Substitutions in an antibody Fv against a helix-turn-helix protein

The binder covers a mostly helical surface of a helix-turn-helix protein, together with adjoining loops, where hydrophobic and charged residues mingle. It is an antibody Fv with a heavy chain (HC) and a light chain (LC), numbered sequentially along each chain. Every structure and outcome here comes from a model's prediction, and none from an experiment.

Target: MRKISATVAVLRRFRELSGKTQEQIAKETGINKRTVERFESGATAMTVPQMEKYLIALNITHLDLAVALQSGNYAVSKDIESMARMLPAEVRAIHLDYLLKLTKALNKKGT

Starting design: VH: QVQLQQSGPRLVRPSQTLSLTCAISRDSVGADVNVWSWIRQSPSRGLEWLGRTVYFNKWYNKYAVSVESRITVNPDTSRNQFTLQLNSVTPEDTALYYCARDLFTWVGNLYFGYWGQGTLVTVSS VL: QSALTQPASVSGSPGQSITISCTGTSSDIGGGIYVHWYQQHPDKAPKVLLYENSKRASGVSSRFSGSKSGNTASLTISGLQAEDQADYHCQSFTDSVTYVFGGGTKLTVL

Predicted complex (target, then binder):
């Protein structure tokens, strides 16, 4: 049995987040439904071109994927329930501060 | 701890639109992958999930097949709340309505950890 | 949309153990689909009790345990107490990307 990679695990969660069944994403990616089932169970490895078809079908970017991968890494070493209760508020505060600083930097460069 | 406070009318006439609001405190409706749902409860049907909205770089919606032609769930980031609109109601829509949050992570948790207080809505002439 | 099947009621005496079943199909409870359990006291919102078949939510007594085999999940309450008198609901997140609840079980503590 293959382990499901962090990338595949996150892509499966994006599929579930989008409300798409395995059959629906198979149709949209052009990947055979059985192959989609095998990707998400870890029975078959996903290639980079197949991953990019998933991103297009899910309407997410490589950046969205990277952010989700980083969030999953944070959850691995801690109590998931406790982190889910706390993490959104603290992450939002940090993210807002970062965006404000970035916006200021971009405006300065643009002038 | 996140808190959910519901508001809205308790009596709605048949064919009208049922509108309920769920105000959120100690969390934000739009800042991460929190899943915001509406669920109703009646003696004949028990608990019934109606639909949800969730944000990650954009809003995603999913509705139960039984109501998908009549339901809308809308987030409101400026007021930090989300709403239920259920169109063309009938007496069959009489129920105790709850808003709830799913404890979502990228690795698991697809259950409702936080619930509003409930709003009993009666649909009658 | 199918509901999961639970017994309508169960009863037990203080100190005894009881089990509440939750049965569905391979598409809504079988395989790797997780089952969650909620406790609901009268006039209160449901409160999560167990998640992912058997994990207890924060603050939940070890008297509550869960398991799943095939298309049936089970909630077991050992050492029954009067405060356990409530409604109990099971729930899954199906491979059709929807939430499905059981019909609910009223537990009476005699």
């Amino acid at each position: 049995m293959r382990k499901i990679s962090a990338t595949v695990a996150v892509l499966r969660r994006f599929r579930e987040l989008s409300g798409k069944t395995q059959e629906q994403i198979a149709k949209e990616t052009g990947i055979n439904k059985r192959t989609v089932e095998r990707f998400e169970s870890g029975a078959t490895a996903m290639t980079v071109p197949q991953m990019e078809k998933y991103l297009i079908a899910l309407n997410i970017t490589h950046l969205d994927l990277a952010v989700a991968l980083q969030s999953g890494n944070y959850a691995v070493s801690k109590d998931i329930e406790s982190m889910a209760r706390m993490l959104p508020a603290e992450v939002r505060a940090i993210h807002l501060d970062y965006l404000l600083k970035l916006t200021k930097a971009l405006n300065k460069k643009g002038t | 701890q996140v808190q959910l406070q519901q508001s809205g009318p308790r009596l709605v006439r048949p064919s009208q639109t049922l509108s309920l609001t769920c105000a959120i405190s100690r969390d934000s409706v739009g800042a991460d992958v929190n899943v915001w749902s509406w669920i109703r409860q009646s003696p004949s049907r028990g608990l019934e999930w109606l639909g949800r909205t969730v944000y990650f770089n954009k809003w995603y919606n999913k509705y139960a097949v039984s109501v998908e032609s009549r339901i809308t769930v809308n987030p409101d980031t400026s007021r930090n709340q989300f709403t239920l609109q259920l169109n063309s109601v009938t007496p069959e829509d009489t129920a105790l309505y709850y808003c709830a949050r799913d404890l979502f992570t990228w690795v698991g948790n697809l259950y409702f950890g936080y619930w509003g207080q409930g709003t009993l809505v009666t649909v009658s002439s | 949309q199918s509901a999961l099947t639970q017994p309508a009621s169960v009863s037990g005496s203080p100190g005894q153990s009881i089990t509440i079943s939750c049965t569905g199909t391979s598409s809504d409870i079988g395989g790797g689909i997780y089952v969650h359990w909620y406790q609901q006291h009268p006039d209160k919102a449901p409160k999560v009790l167990l998640y992912e078949n058997s994990k207890r939510a924060s603050g939940v007594s070890s008297r509550f345990s869960g398991s799943k085999s095939g298309n049936t999940a089970s909630l077991t309450i050992s050492g029954l107490q009067a405060e356990d008198q409530a409604d109990y609901h099971c729930q899954s997140f199906t491979d059709s990307v929807t939430y499905v609840f059981g019909g609910g079980t009223k537990l009476t503590v005699l």

Each variant is made from the best design so far, the incumbent, and compared with it. The first incumbent is the starting design, which the model cannot place reliably on the target.

Variant 1. Changing S to P at HC position 28, in CDR-H1, leaves predicted binding about the same. Proline restricts a loop's backbone, but neither design has a dependable pose in which to trace an effect. Serine stays.

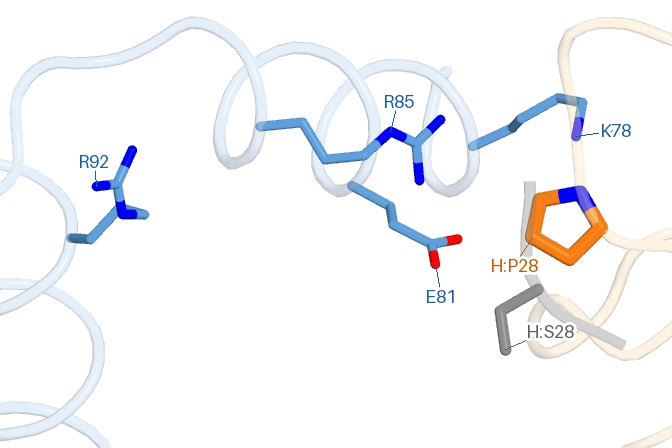
HC S to P at position 28, with the old side chain gray, the new one orange, and target K78, E81, R85 and R92 blue. Here and below, any dashes link polar atoms that lie close in one sampled model; only those that persist from model to model count as bonds in the text.

Variant 2. With R to Y at HC position 52, in CDR-H2, the design underperforms in silico. A flexible, positive side chain gives way to a neutral ring, though with both placements uncertain, no particular contact can be blamed.

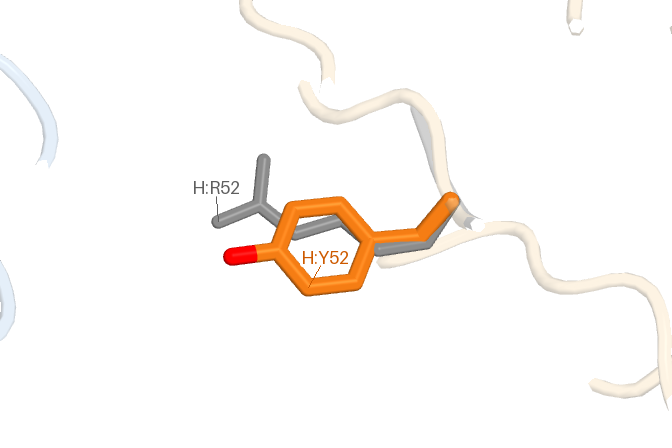
HC R to Y at position 52, with the old binder overlaid on the new pose and no target residue near enough to draw.

Variant 3. The substitution F to L at HC position 104, in CDR-H3, makes binding less likely, by the model. Leucine remains hydrophobic but lacks the broad aromatic face. That may matter, although neither complex is defined well enough to show it.

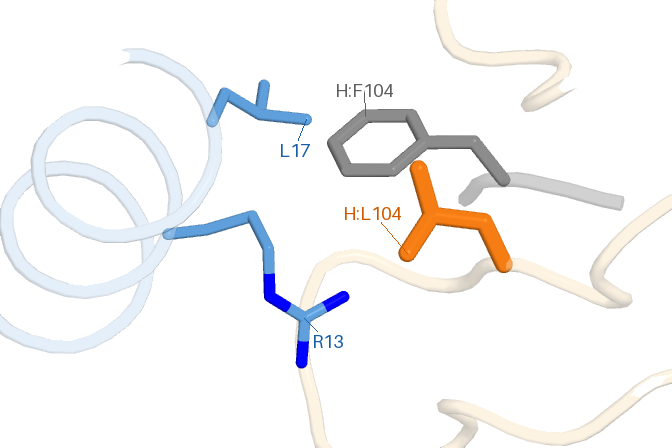
HC F to L at position 104, with target R13 and L17.

Variant 4. A design carrying F to Y at HC position 56, in CDR-H2, is predicted to bind worse. The added hydroxyl would be costly to bury without a partner, but the uncertain poses leave this a conjecture.

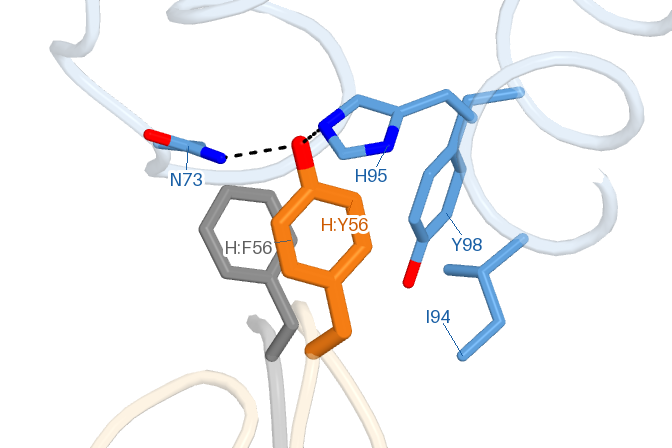
HC F to Y at position 56, overlaid in the new pose with target N73, I94, H95 and Y98.

Variant 5. In CDR-L3, V to L at LC position 97 underperforms in silico. Leucine is longer and branches farther from the backbone. No reliable contacts explain the loss, and the starting design remains the incumbent.

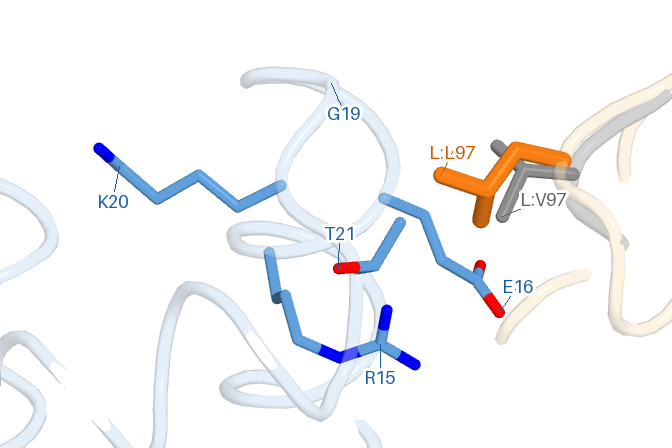
LC V to L at position 97, overlaid in the new pose with target R15, E16, G19, K20 and T21.

Variant 6. After R to N at HC position 52, the Fv is less likely to bind, by the model. Placement is again unresolved. Since neither a small amide nor a large ring replaces arginine, its reach or charged tip may be important.

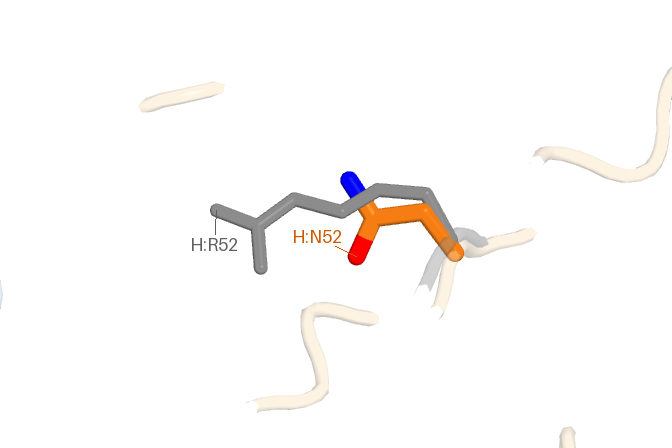
HC R to N at position 52, overlaid in the new pose with no target residue in drawing range.

Variant 7. The change N to G at HC position 109, in CDR-H3, outperforms the incumbent in silico and is carried forward. The model now settles on a pose, yet HC G109 makes no consistent contact with the target. Glycine tolerates unusual backbone angles, so it may help the loop present neighboring side chains.

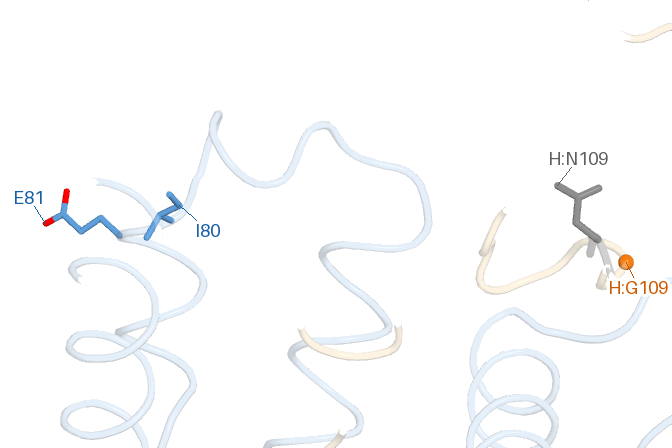
HC N to G at position 109, with target I80 and E81.

Variant 8. With Y to F at HC position 60, in CDR-H2, predicted binding is worse. The tyrosine rests against target S18, whereas the phenylalanine variant cannot be placed with confidence. Only the hydroxyl is removed, which suggests a role for it beyond the packing seen here.

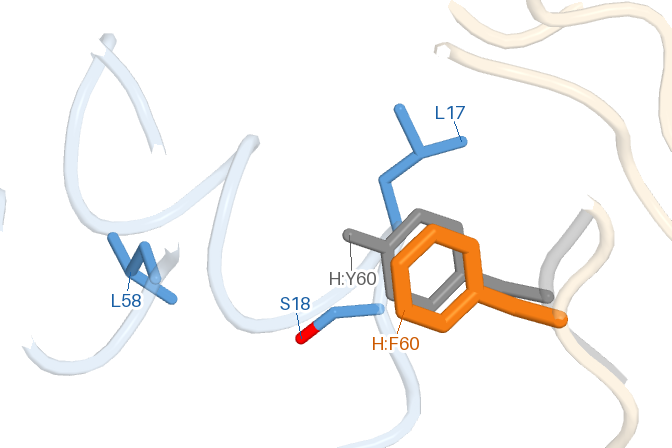
HC Y to F at position 60, with target L17, S18 and L58.

Variant 9. In CDR-H1, R to D at HC position 26 performs on a par with the incumbent in silico. Neither side chain engages the target steadily, which probably explains why reversing the charge matters so little. Arginine is retained.

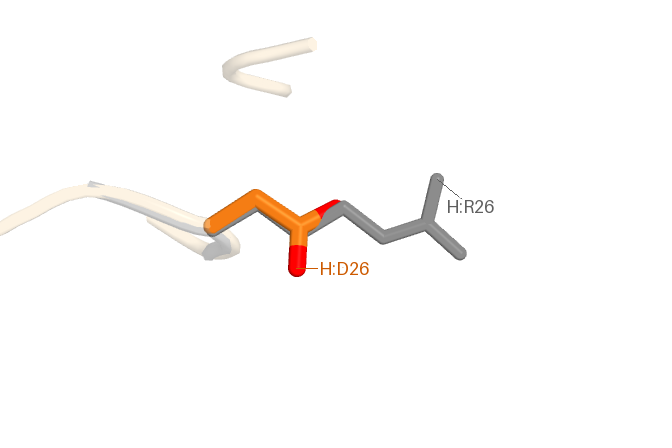
HC R to D at position 26, overlaid in the new pose with no target residue close enough to show.

Variant 10. Changing F to K at LC position 93, in CDR-L3, makes the design less likely to bind, by the model. The ring lies against target E16, and with lysine the pose becomes uncertain. Although lysine could in principle pair with glutamate, this site appears to prefer a flat, nonpolar surface.

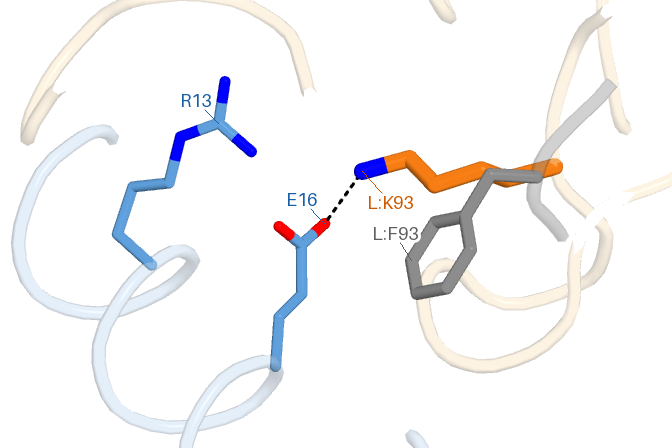
LC F to K at position 93, with target R13 and E16.

Variant 11. The variant with R to K at HC position 52 is predicted to bind far worse. Arginine hydrogen-bonds to the backbone of target E16 and L17, while lysine yields no trustworthy placement. Charge is conserved, so the likely requirement is the guanidinium group, which can donate to neighboring carbonyls at once. Tyrosine and asparagine also lack it.

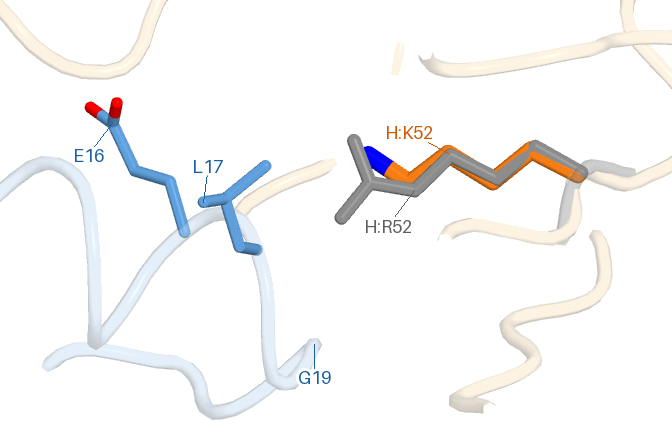
HC R to K at position 52, laid onto the earlier design's pose with target E16, L17 and G19.

Variant 12. In CDR-L1, I to Y at LC position 33 outperforms the incumbent in silico by a wide margin and is kept. Isoleucine has no lasting contact, and tyrosine only grazes target E16. Elsewhere, HC Y60 gains a hydrogen bond to the backbone of target L58 and LC V97 comes to rest on target T21, while the backbone of LC D95 loses its bond to target R15. So light a touch hardly explains the gain, which may instead reflect a change in how the Fv sits.

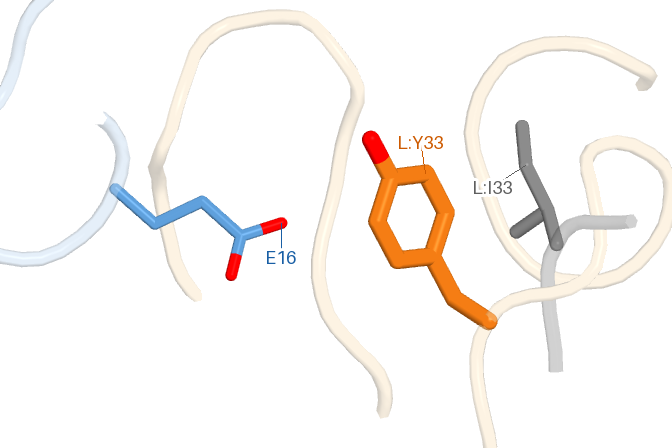
LC I to Y at position 33, with target E16.

Variant 13. Repeated on the new incumbent, Y to F at HC position 60 makes binding far less likely, by the model. The ring still meets target S18, but the hydrogen bond to the backbone of target L58 disappears. That bond is absent from the incumbent of variant 8, which may be why removing the hydroxyl costs more now.

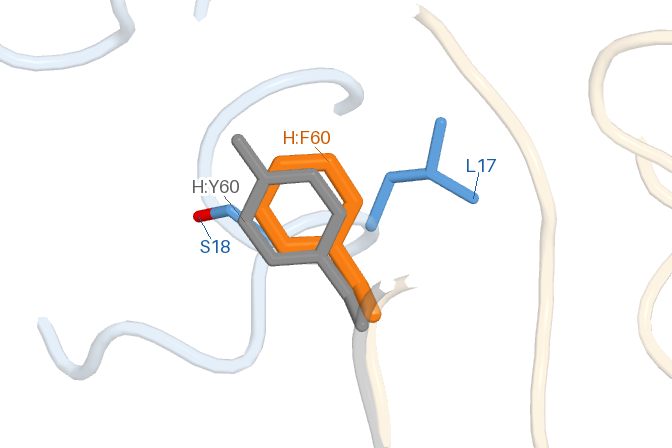
HC Y to F at position 60, overlaid in the new pose with target L17 and S18.

Variant 14. The substitution N to G at HC position 57, in CDR-H2, underperforms severely in silico. Asparagine hydrogen-bonds to target D64 and to the backbone of target N59, and without it the model finds no settled pose. Glycine probably removes a polar anchor and may also loosen the loop.

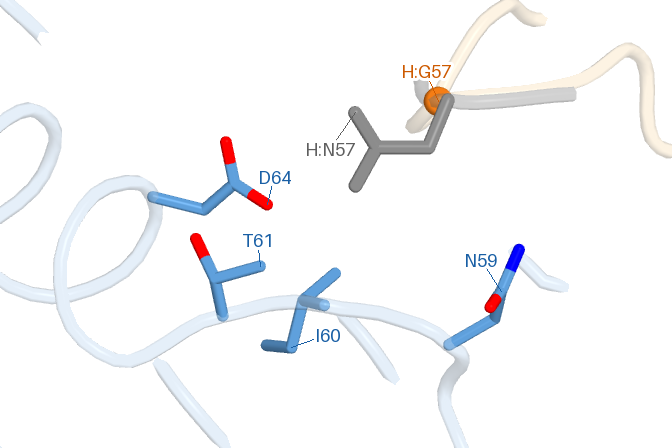
HC N to G at position 57, laid onto the earlier design's pose with target N59, I60, T61 and D64.

Variant 15. When R to K at HC position 52 is made alongside LC Y33, the design is again predicted to bind far worse. Here arginine both leans on target L17 and bonds to the backbone of target E16 and L17, and lysine leaves the placement in doubt. The improved LC apparently cannot make up for those interactions.

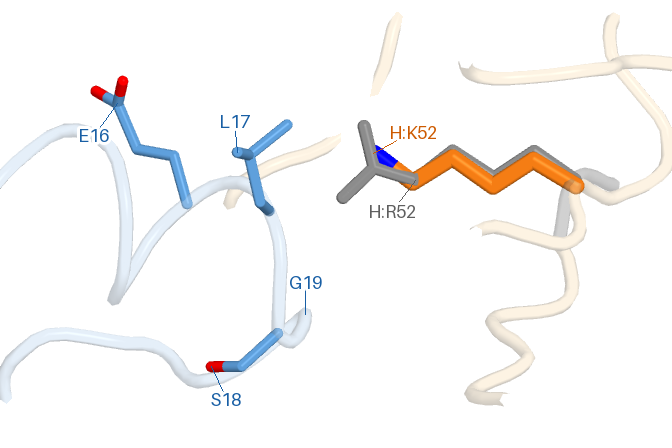
HC R to K at position 52, laid onto the earlier design's pose with target E16, L17, S18 and G19.

Variant 16. With V to L at HC position 33, in CDR-H1, the Fv is predicted to bind better and becomes the incumbent. Valine touches target L17, whereas leucine sits against target F14. The longer side chain plausibly fits this hydrophobic patch better, while other HC residues still cover target L17.

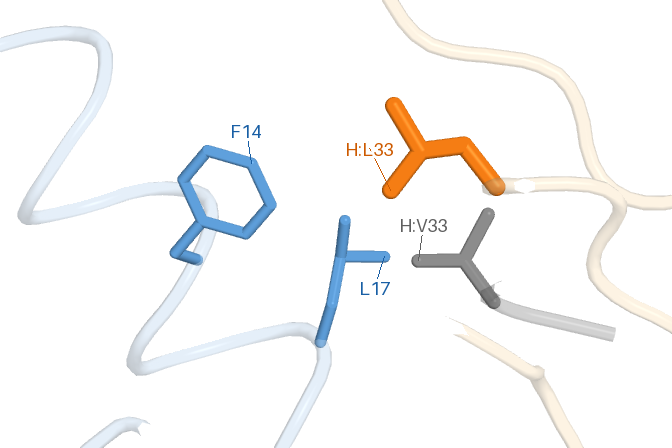
HC V to L at position 33, with target F14 and L17.

The best design of the series combines N to G at HC position 109, I to Y at LC position 33 and V to L at HC position 33. It has a confidently modelled interface and is predicted to bind far better than the start.

Final design: VH: QVQLQQSGPRLVRPSQTLSLTCAISRDSVGADLNVWSWIRQSPSRGLEWLGRTVYFNKWYNKYAVSVESRITVNPDTSRNQFTLQLNSVTPEDTALYYCARDLFTWVGGLYFGYWGQGTLVTVSS VL: QSALTQPASVSGSPGQSITISCTGTSSDIGGGYYVHWYQQHPDKAPKVLLYENSKRASGVSSRFSGSKSGNTASLTISGLQAEDQADYHCQSFTDSVTYVFGGGTKLTVL

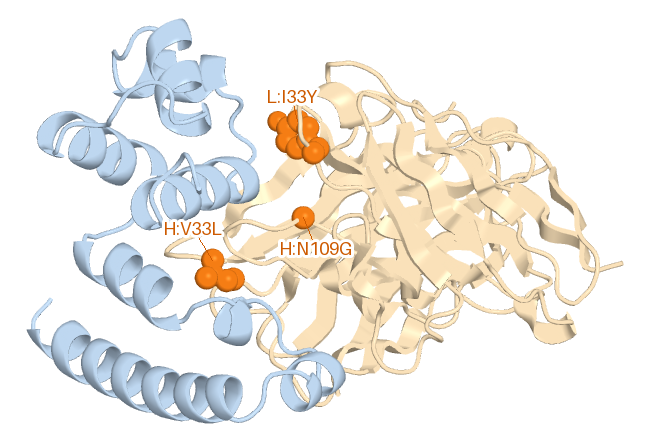
The whole final complex, with the target pale blue, the binder pale orange and the side chains that differ from the start as orange spheres.

The predictions favor a binder that covers the target helix bearing R13, F14 and L17 with large hydrophobic side chains. HC L33, F56, F104, W106 and L110 supply this cover, while LC F93 and V97 lie against target E16. The backbone of HC T105 and G108 hydrogen-bonds to target R13, and HC D27 and D32 form salt bridges with target K78 and K104, respectively. No variant tests those polar contacts, or HC W106 and L110, directly.

They also favor precise hydrogen bonding from CDR-H2 to the target's backbone, through arginine at HC position 52, asparagine at 57 and tyrosine at 60. Glycine at HC position 109 and tyrosine at LC position 33 are preferred despite little or no direct contact. The substitutions to avoid, by the model, are those that strip these hydrogen-bonding groups, remove the rings at HC position 104 or LC position 93, add a hydroxyl to HC F56 or lengthen LC V97 to leucine, however conservative some of them look.